The binder, an antibody Fv, covers a patch of strands and loops where acidic side chains lie among aromatic rings. This surface belongs to a Cerasibacillus terrae protein annotated as tRNA-Val4, and the sequence shown may be one domain of it. All structures and binding effects here are model predictions, so experiments might show something different.

Target: MKYPYSFKRGPHGFLMIELPKEIELFSDFIEQIALEERVDEFVDIIDKVIDGTHDEYEIFFNAPTVVIKPDFTTVFNEFLIDPPFEQTIETKEFRKLILIWKEKLPERSPNR

Starting binder: VH: QVQLTESGPGLVAPSQSLSITCTVSGFSVNSHAMHWVRQPPGKGLEWLVVIRGEDNKLYNSALKSRLSISKDNSKSQVFLKMNSLQTDDTAMYYCARGIHMTYWGQGTTLTVSS VL: DIELTQSPATLSVTPGDSVSLSCRASQSIGMRLHWYQQKSHESPRLLIKYASELESGIPSRFSGSGSGTDFTLSINSVETEDFGMYFCQQAGGFPFTFGGGTKLEIK

The two are predicted to dock like this:
């Protein structure tokens, strides 16, 4: 993984991922993923974009959206009114990042 | 190659319902936001509705009570339904792909007239 | 709804002139403003995303600027294929809305 990352609990006890400032908007998208099978679905989508089955692919998650292109993936959040409005990561690094999140999913929810 | 093609009835009487189909090729209708936009003759553009994600639908509030959008990925189609048509619904109707509406169909003309 | 006001309604120019088209939003939309060109009998064509990002395949004589409520599309040295309608579109709030358009016509 090219980018450093760490994990913490948010105010409501859910797992959060801390990312470097240049890609921190990806935390908003990644933290929405609650199920390992959703990660597997997204990895399949990424792989189909990389192999040319899809020219690109948009994944919408309420507020954050990612647009996956073969080399680069861009995250948007439609509710942001101040810069940065979008950030970009290498698509292969995005793939690694969601697989890292997949390994943490059993710990995502707070203890009840 | 990304292509979008609208088809519809052409001419419809007032108070009737419209069903317009956008048929796509070169991509899955699930891979991008899909929009409907209309343009009355000699006028500007009016955004109508988007379907995105699994089933997120956002409608132009002025028309929401009369509009519905749906899609069928197995047929590569997006559907617009509009009820209670009036003469001022006469327009060119376009479908468009993507969060930024990068690809547009060529449009289909709807005329609402007795 | 967020209203977009385009001015002027019509610009009459000679090929080779440089022009600026204005779009004003009724409230701040950050940089969530896109520009489209529509030639006679054609569908709209995306030119500029996010106020200033040139879409792939669009000539570099097109540029965009602005943020908040005031936005400008500039065409440096207008060419004959540039005549037609220009629309701004906001994605800062729902519903998405378009400006009324500016017609660029030959003088």
């Amino acid at each position: 993984m090219k980018y450093p990352y760490s994990f913490k609990r948010g105010p409501h006890g859910f797992l959060m991922i801390e990312l470097p400032k240049e890609i921190e908007l990806f935390s908003d998208f990644i933290e929405q993923i609650a199920l390992e099978e959703r990660v597997d679905e997204f990895v399949d989508i990424i792989d189909k974009v990389i192999d040319g089955t899809h020219d690109e692919y948009e994944i919408f998650f309420n507020a954050p959206t990612v647009v996956i292109k073969p080399d680069f993936t861009t995250v948007f959040n439609e509710f942001l009114i101040d810069p940065p409005f979008e950030q970009t990561i290498e698509t292969k690094e995005f793939r690694k990042l969601i697989l890292i999140w997949k390994e943490k999913l059993p710990e995502r929810s707070p203890n009840r | 190659q990304v292509q979008l093609t609208e088809s519809g009835p052409g001419l419809v009487a007032p108070s009737q319902s419209l069903s317009i189909t956008c048929t796509v090729s070169g991509f899955s209708v699930n891979s991008h936001a899909m929009h409907w936009v209309r343009q009355p003759p000699g006028k500007g553009l009016e955004w109508l509705v988007v379907i995105r994600g699994e089933d997120n639908k956002l409608y132009n509030s002025a028309l929401k009570s009369r509009l519905s959008i749906s899609k069928d990925n197995s047929k590569s189609q997006v559907f617009l339904k509009m009820n209670s048509l009036q003469t001022d619904d006469t327009a060119m109707y376009y479908c468009a792909r993507g969060i930024h509406m990068t690809y547009w169909g060529q449009g289909t003309t709807l005329t609402v007239s007795s | 709804d967020i209203e977009l006001t385009q001015s002027p309604a019509t610009l009459s120019v000679t090929p080779g002139d440089s022009v600026s088209l204005s779009c004003r939003a009724s409230q701040s939309i950050g940089m969530r403003l896109h520009w489209y060109q529509q030639k006679s009998h054609e569908s709209p064509r995306l030119l500029i995303k996010y106020a200033s990002e040139l879409e792939s395949g669009i000539p570099s004589r097109f540029s965009g600027s602005g943020s908040g409520t005031d936005f400008t599309l500039s065409i440096n040295s207008v060419e004959t294929e540039d005549f037609g309608m220009y629309f701004c579109q906001q994605a800062g709030g729902f519903p998405f809305t378009f400006g009324g358009g500016t017609k660029l016509e030959i003088k």

Numbering runs sequentially along each chain, not by an antibody scheme. At the start, the heavy-chain loops meet target D55 through E58, along with R38, F60, F76 and E78, while the light-chain loops reach the stretch from F76 to F85. Each round edits the parent sequence, meaning the best design so far, and is compared with it.

Bearing H to Y at heavy-chain position 32 and Y to W at light-chain position 50, the first round's binder is predicted to bind far less strongly. In the parent sequence, the histidine hydrogen-bonds to target E56 and rests against E56 and E58, while the tyrosine lies against F76. The larger rings may crowd these sites, but the variant has no reliable modelled placement to inspect.

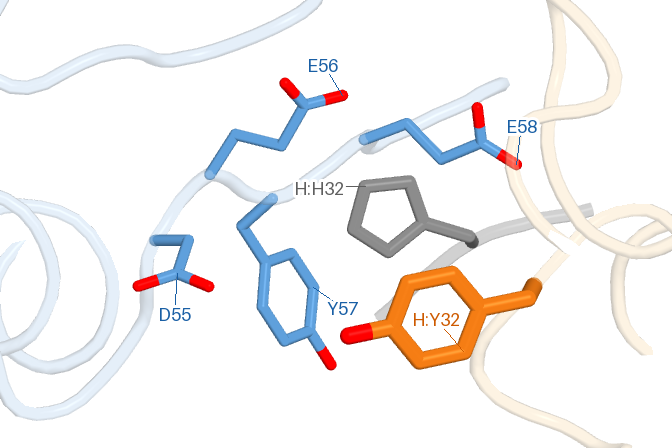
H to Y at heavy-chain position 32, with the old side chain gray, the new one orange and target D55 through E58 blue. Each close-up shows one of several predicted models, with close polar atoms joined by dashes; the description keeps to bonds found in a majority of the models.

Round two pairs N to G at heavy-chain position 30 with E to D at heavy-chain position 54: predicted binding goes down sharply. The asparagine's backbone hydrogen-bonds to target Y57, and the glutamate forms a salt bridge with R38. Glycine may loosen the loop and aspartate may fall short, though the new complex is too uncertain to tell.

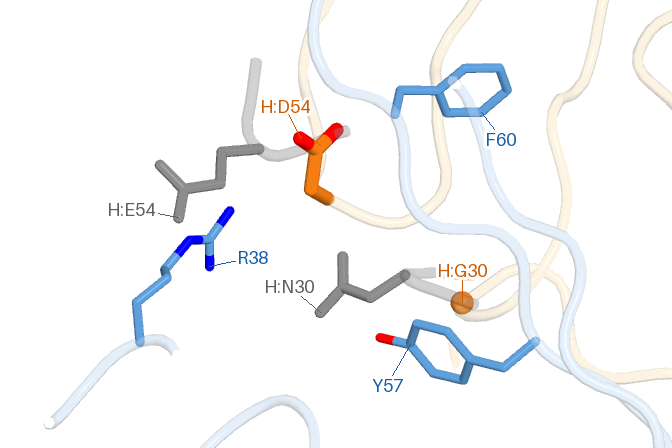
E to D at heavy-chain position 54 and N to G at heavy-chain position 30, near target R38, Y57 and F60.

Round three modifies the binder through F to Y at heavy-chain position 27 and R to A at light-chain position 32, and its computed affinity falls steeply. The phenylalanine only grazes target D55, whereas the arginine hydrogen-bonds to the backbone of N77 and L80. Alanine cannot supply those bonds, a plausible cause, although no dependable structure emerges.

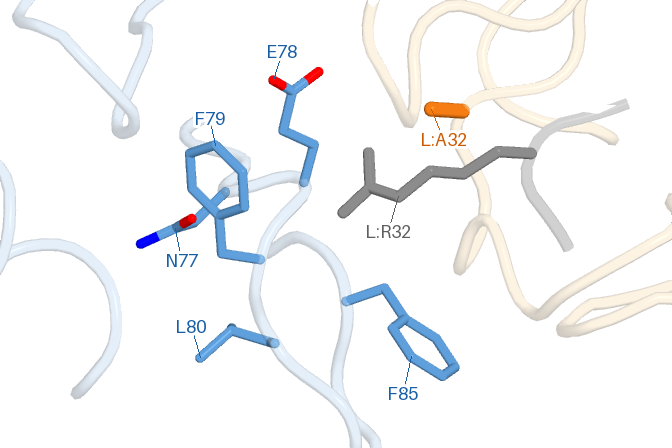
R to A at light-chain position 32, beside target N77 through L80 and F85.

In round four, I to F at heavy-chain position 99 strengthens predicted binding. The backbone hydrogen bond to target E58 survives, while the side chain trades packing against E58 for packing against F76 and E78. A ring probably suits the aromatic F76 better than a branched chain does. Light-chain Y50 also gains a hydrogen bond to target E86, and the edit enters the parent sequence.

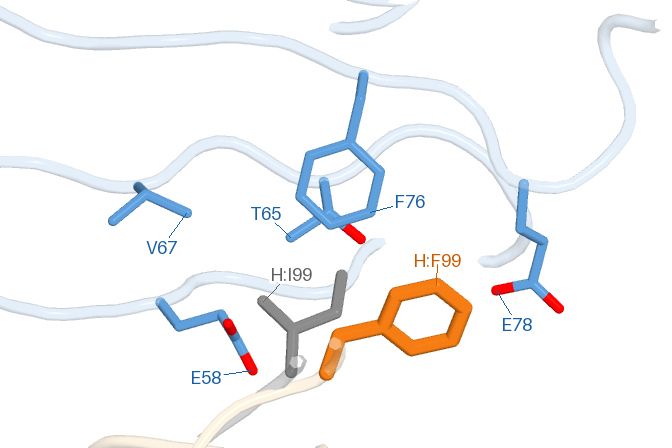
I to F at heavy-chain position 99, among target E58, T65, V67, F76 and E78.

With F to Y at heavy-chain position 27 and Y to N at light-chain position 50 included, round five's binder is expected to underperform the parent sequence badly. Either heavy-chain ring just brushes target D55, but heavy-chain R97 loses its salt bridge there. The asparagine keeps the hydrogen bond to target E86 without tyrosine's packing against F85 and E86. Either loss could matter.

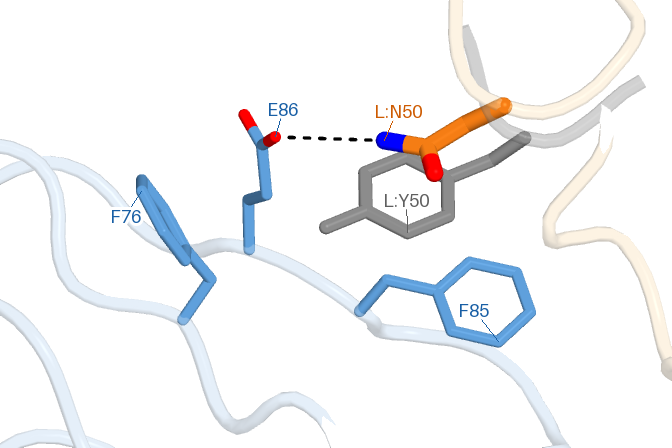
Y to N at light-chain position 50, near target F76, F85 and E86.

Introduced alone in round six, H to F at heavy-chain position 32 severely compromises predicted affinity. The binder cannot be placed with confidence, but phenylalanine has no way to reproduce histidine's side-chain hydrogen bond to target E56. Together with the earlier tyrosine, this suggests a preference for a small, polar ring.

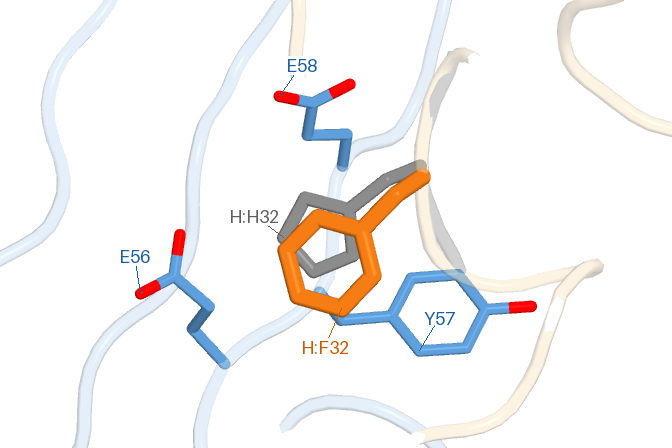
H to F at heavy-chain position 32, beside target E56, Y57 and E58.

Bearing H to S at heavy-chain position 100, round seven's binder binds much less strongly in the model. Histidine rests against target F76, while serine makes no lasting contact. Target E86 also loses its salt bridge with light-chain K49 and its contacts with light-chain Y50, so the histidine may help organize its neighbors.

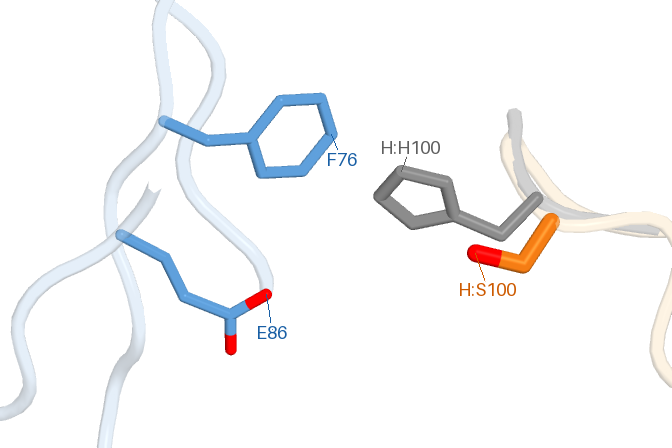
H to S at heavy-chain position 100, near target F76 and E86.

Round eight tries N to W at heavy-chain position 30: predicted binding drops a long way. The backbone hydrogen bond to target Y57 disappears, and tryptophan hardly reaches that residue. A bulky side chain can apparently disturb a bond made by the main chain.

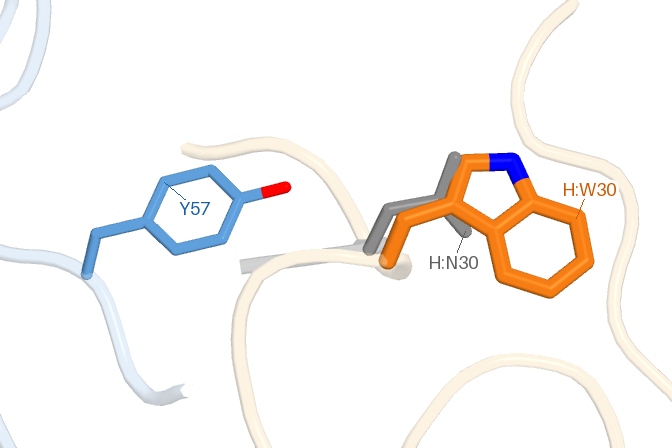
N to W at heavy-chain position 30, beside target Y57.

Round nine modifies the binder through G to S at light-chain position 30 and R to K at light-chain position 32, and its predicted affinity rises. Where glycine has no stable contact, serine hydrogen-bonds to the backbone of target I81. Lysine keeps arginine's bonds to the E78 and L80 backbone and its packing against F85, but gives up the N77 bond and E78 packing. Heavy-chain H100 also leaves target F76. The added bond may outweigh these losses, though neither edit is tested alone. Both are carried forward.

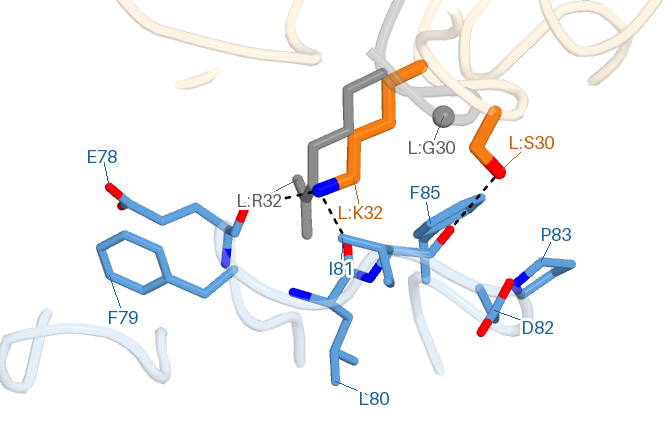
R to K at light-chain position 32 and G to S at light-chain position 30, along target E78 through P83 and F85.

In round ten, R to G at heavy-chain position 52 with K to R at light-chain position 49 greatly weakens modelled binding. Either light-chain residue forms a salt bridge with target E86. Glycine, however, forfeits the salt bridge with E78 and most contact with F60, which seems the likelier cause. Heavy-chain H100 and light-chain Y50 also lose hydrogen bonds to target E86, and new contacts with R38 and F60 do not compensate.

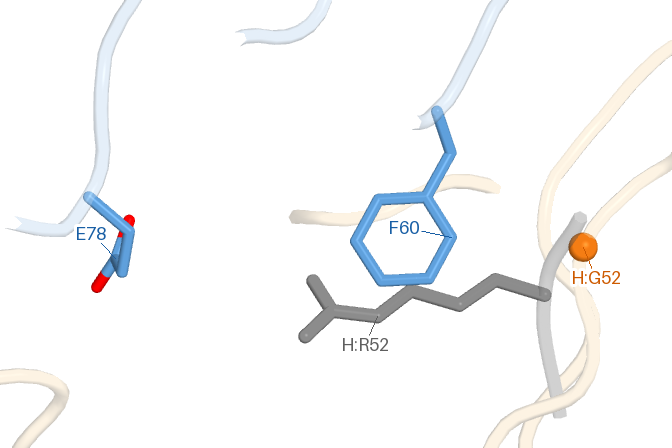
R to G at heavy-chain position 52, near target F60 and E78.

With Y to D at light-chain position 50 included, round eleven's binder is expected to trail the parent sequence by a wide margin. A ring that lies against target F85 and hydrogen-bonds to E86 gives way to a negative charge beside that glutamate. Repulsion probably compounds the lost packing, and E86 also loses its bonds to heavy-chain H100 and light-chain K49.

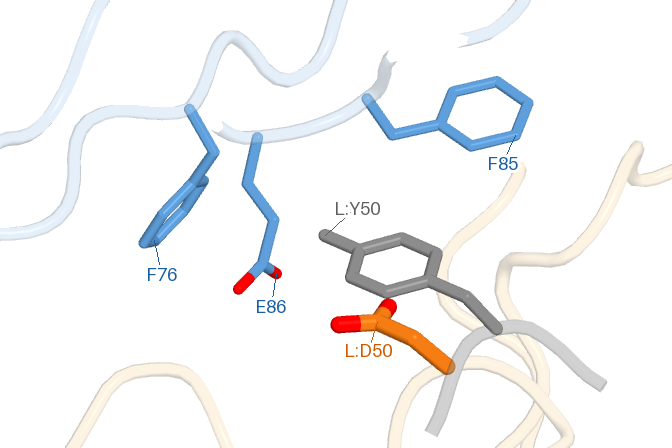
Y to D at light-chain position 50, beside target F76, F85 and E86.

Introduced together in round twelve, F to I at heavy-chain position 99 and K to R at light-chain position 32 give a much poorer computed affinity. The restored isoleucine touches target E58, T65 and F76, and the arginine regains N77. Yet target E86 loses its bonds to heavy-chain H100 and light-chain K49 and Y50, suggesting that extra local contacts cannot replace this polar network.

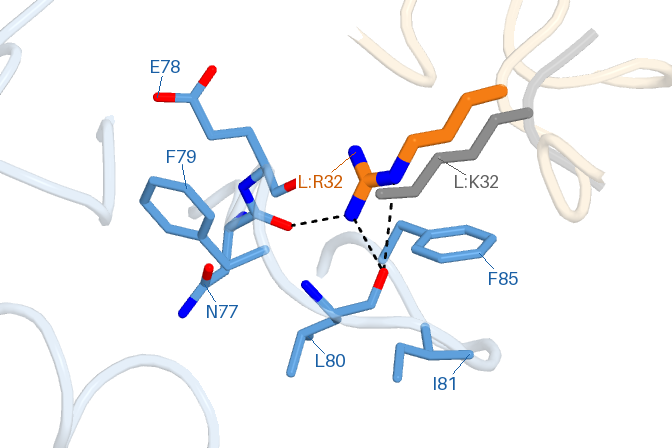
K to R at light-chain position 32, along target N77 through I81 and F85.

Bearing S to D at heavy-chain position 31 and A to P at heavy-chain position 33, round thirteen's binder is predicted to bind far more weakly. Both original residues hydrogen-bond to target E58 through their backbones. Proline lacks an amide hydrogen, and aspartate brings negative charge to an acidic stretch. Without a trustworthy structure, both explanations remain tentative.

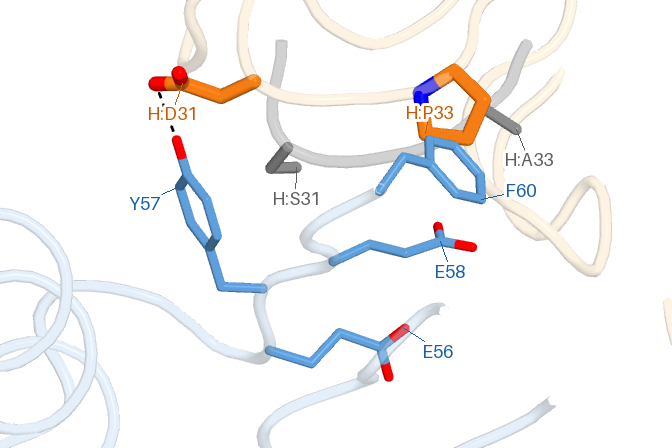
S to D at heavy-chain position 31 and A to P at heavy-chain position 33, near target E56 through E58 and F60.

Round fourteen combines H to F at heavy-chain position 100 with Y to L at light-chain position 50: predicted binding goes down. Phenylalanine settles against target F76 and leucine against E86, but both original hydrogen bonds to E86 vanish, as does its salt bridge with light-chain K49. Nonpolar packing seems only a partial substitute.

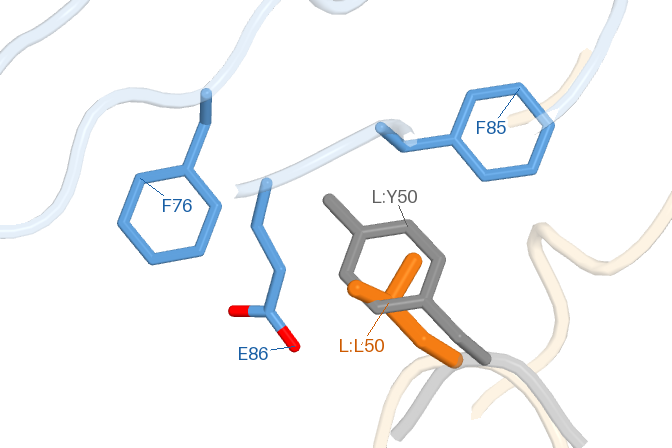
Y to L at light-chain position 50, near target F76, F85 and E86.

Round fifteen modifies the binder through S to G at heavy-chain position 31 and F to W at light-chain position 94, and its modelled affinity rises. Phenylalanine merely skims target E78, whereas tryptophan, with its ring NH, hydrogen-bonds to it. Glycine gives up packing against Y57 but keeps the backbone bond to E58. Heavy-chain H32 shifts its hydrogen bond to the backbone of target E56, and both it and heavy-chain A33 lose contacts with E58. The new E78 bond may drive the gain, but the edits are not separated. Both join the parent sequence.

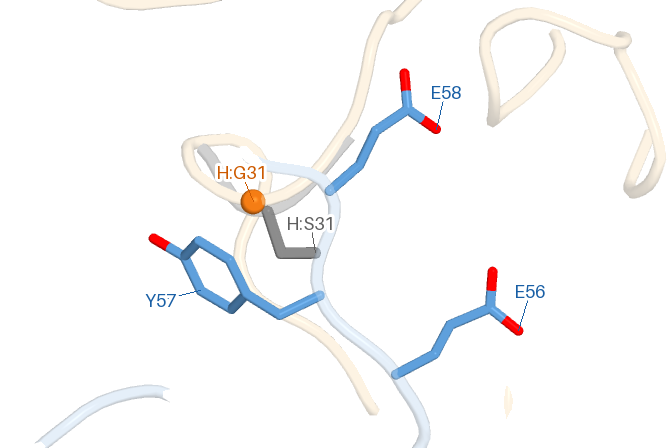
S to G at heavy-chain position 31, beside target E56, Y57 and E58.

In round sixteen, N to G at heavy-chain position 30 with R to N at heavy-chain position 52 sharply weakens predicted binding. The first site has only marginal contact before and after. At the second, asparagine still lies against target F60 but cannot form the salt bridge with E78, again pointing to the positive charge. Heavy-chain N56 also loses its packing against target F60.

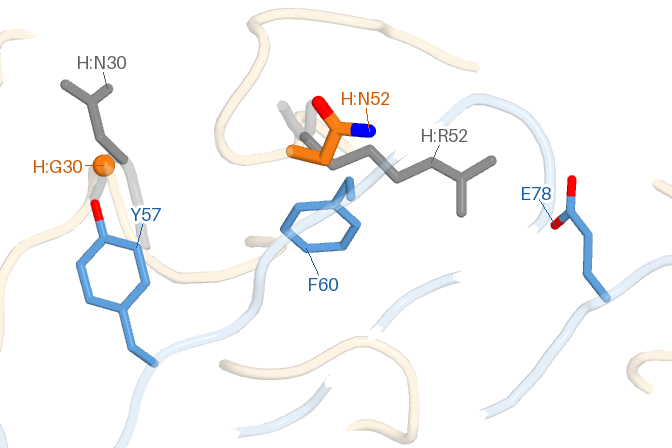
R to N at heavy-chain position 52 and N to G at heavy-chain position 30, near target Y57, F60 and E78.

With G to A at heavy-chain position 98 and Y to G at light-chain position 50 included, round seventeen's binder is expected to fall far short of the parent sequence. The heavy-chain site scarcely meets target E58 either way. Removing the tyrosine, the likelier cause, erases its contacts with F85 and E86, and heavy-chain H100 and light-chain K49 let go of E86 too.

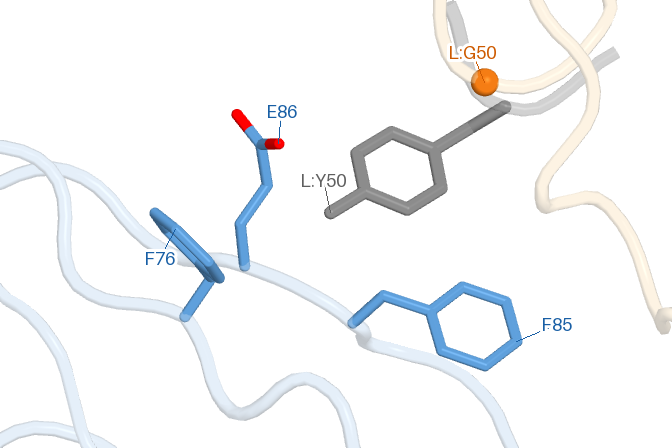
Y to G at light-chain position 50, beside target F76, F85 and E86.

The best design is therefore round fifteen's, carrying heavy-chain G31 and F99 and light-chain S30, K32 and W94. It is predicted to bind far better than the starting binder, with a confidently modelled interface.

Final binder: VH: QVQLTESGPGLVAPSQSLSITCTVSGFSVNGHAMHWVRQPPGKGLEWLVVIRGEDNKLYNSALKSRLSISKDNSKSQVFLKMNSLQTDDTAMYYCARGFHMTYWGQGTTLTVSS VL: DIELTQSPATLSVTPGDSVSLSCRASQSISMKLHWYQQKSHESPRLLIKYASELESGIPSRFSGSGSGTDFTLSINSVETEDFGMYFCQQAGGWPFTFGGGTKLEIK

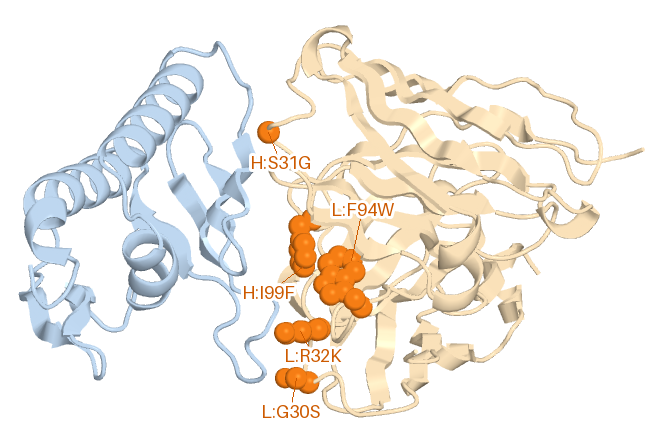
The whole final complex, with the target pale blue, the binder pale orange and side chains that differ from the start as orange spheres.

Against this target, the predictions favor positive charges and hydrogen-bond donors facing the acids, with rings against the phenylalanines. Target E86 is best served by light-chain K49 and Y50 and heavy-chain H100, with the tyrosine also covering target F85. Target E78 takes a salt bridge from heavy-chain R52 and a hydrogen bond from light-chain W94, while heavy-chain F99 supplies a ring against target F76. Heavy-chain R97 and H32 engage the acidic pair of target D55 and E56, and the backbones of heavy-chain G31 and F99 hold target E58. Light-chain S30 and K32 offer polar groups to the backbone of the target loop from E78 to I81.

The predictions disfavor an acid at light-chain position 50, tryptophan at heavy-chain position 30, phenylalanine at heavy-chain position 32 and serine at heavy-chain position 100. With less certainty, since the evidence comes from paired edits, they also argue against removing the positive charge at heavy-chain position 52 or light-chain position 32, and against trading the polar bonds around target E86 for nonpolar packing.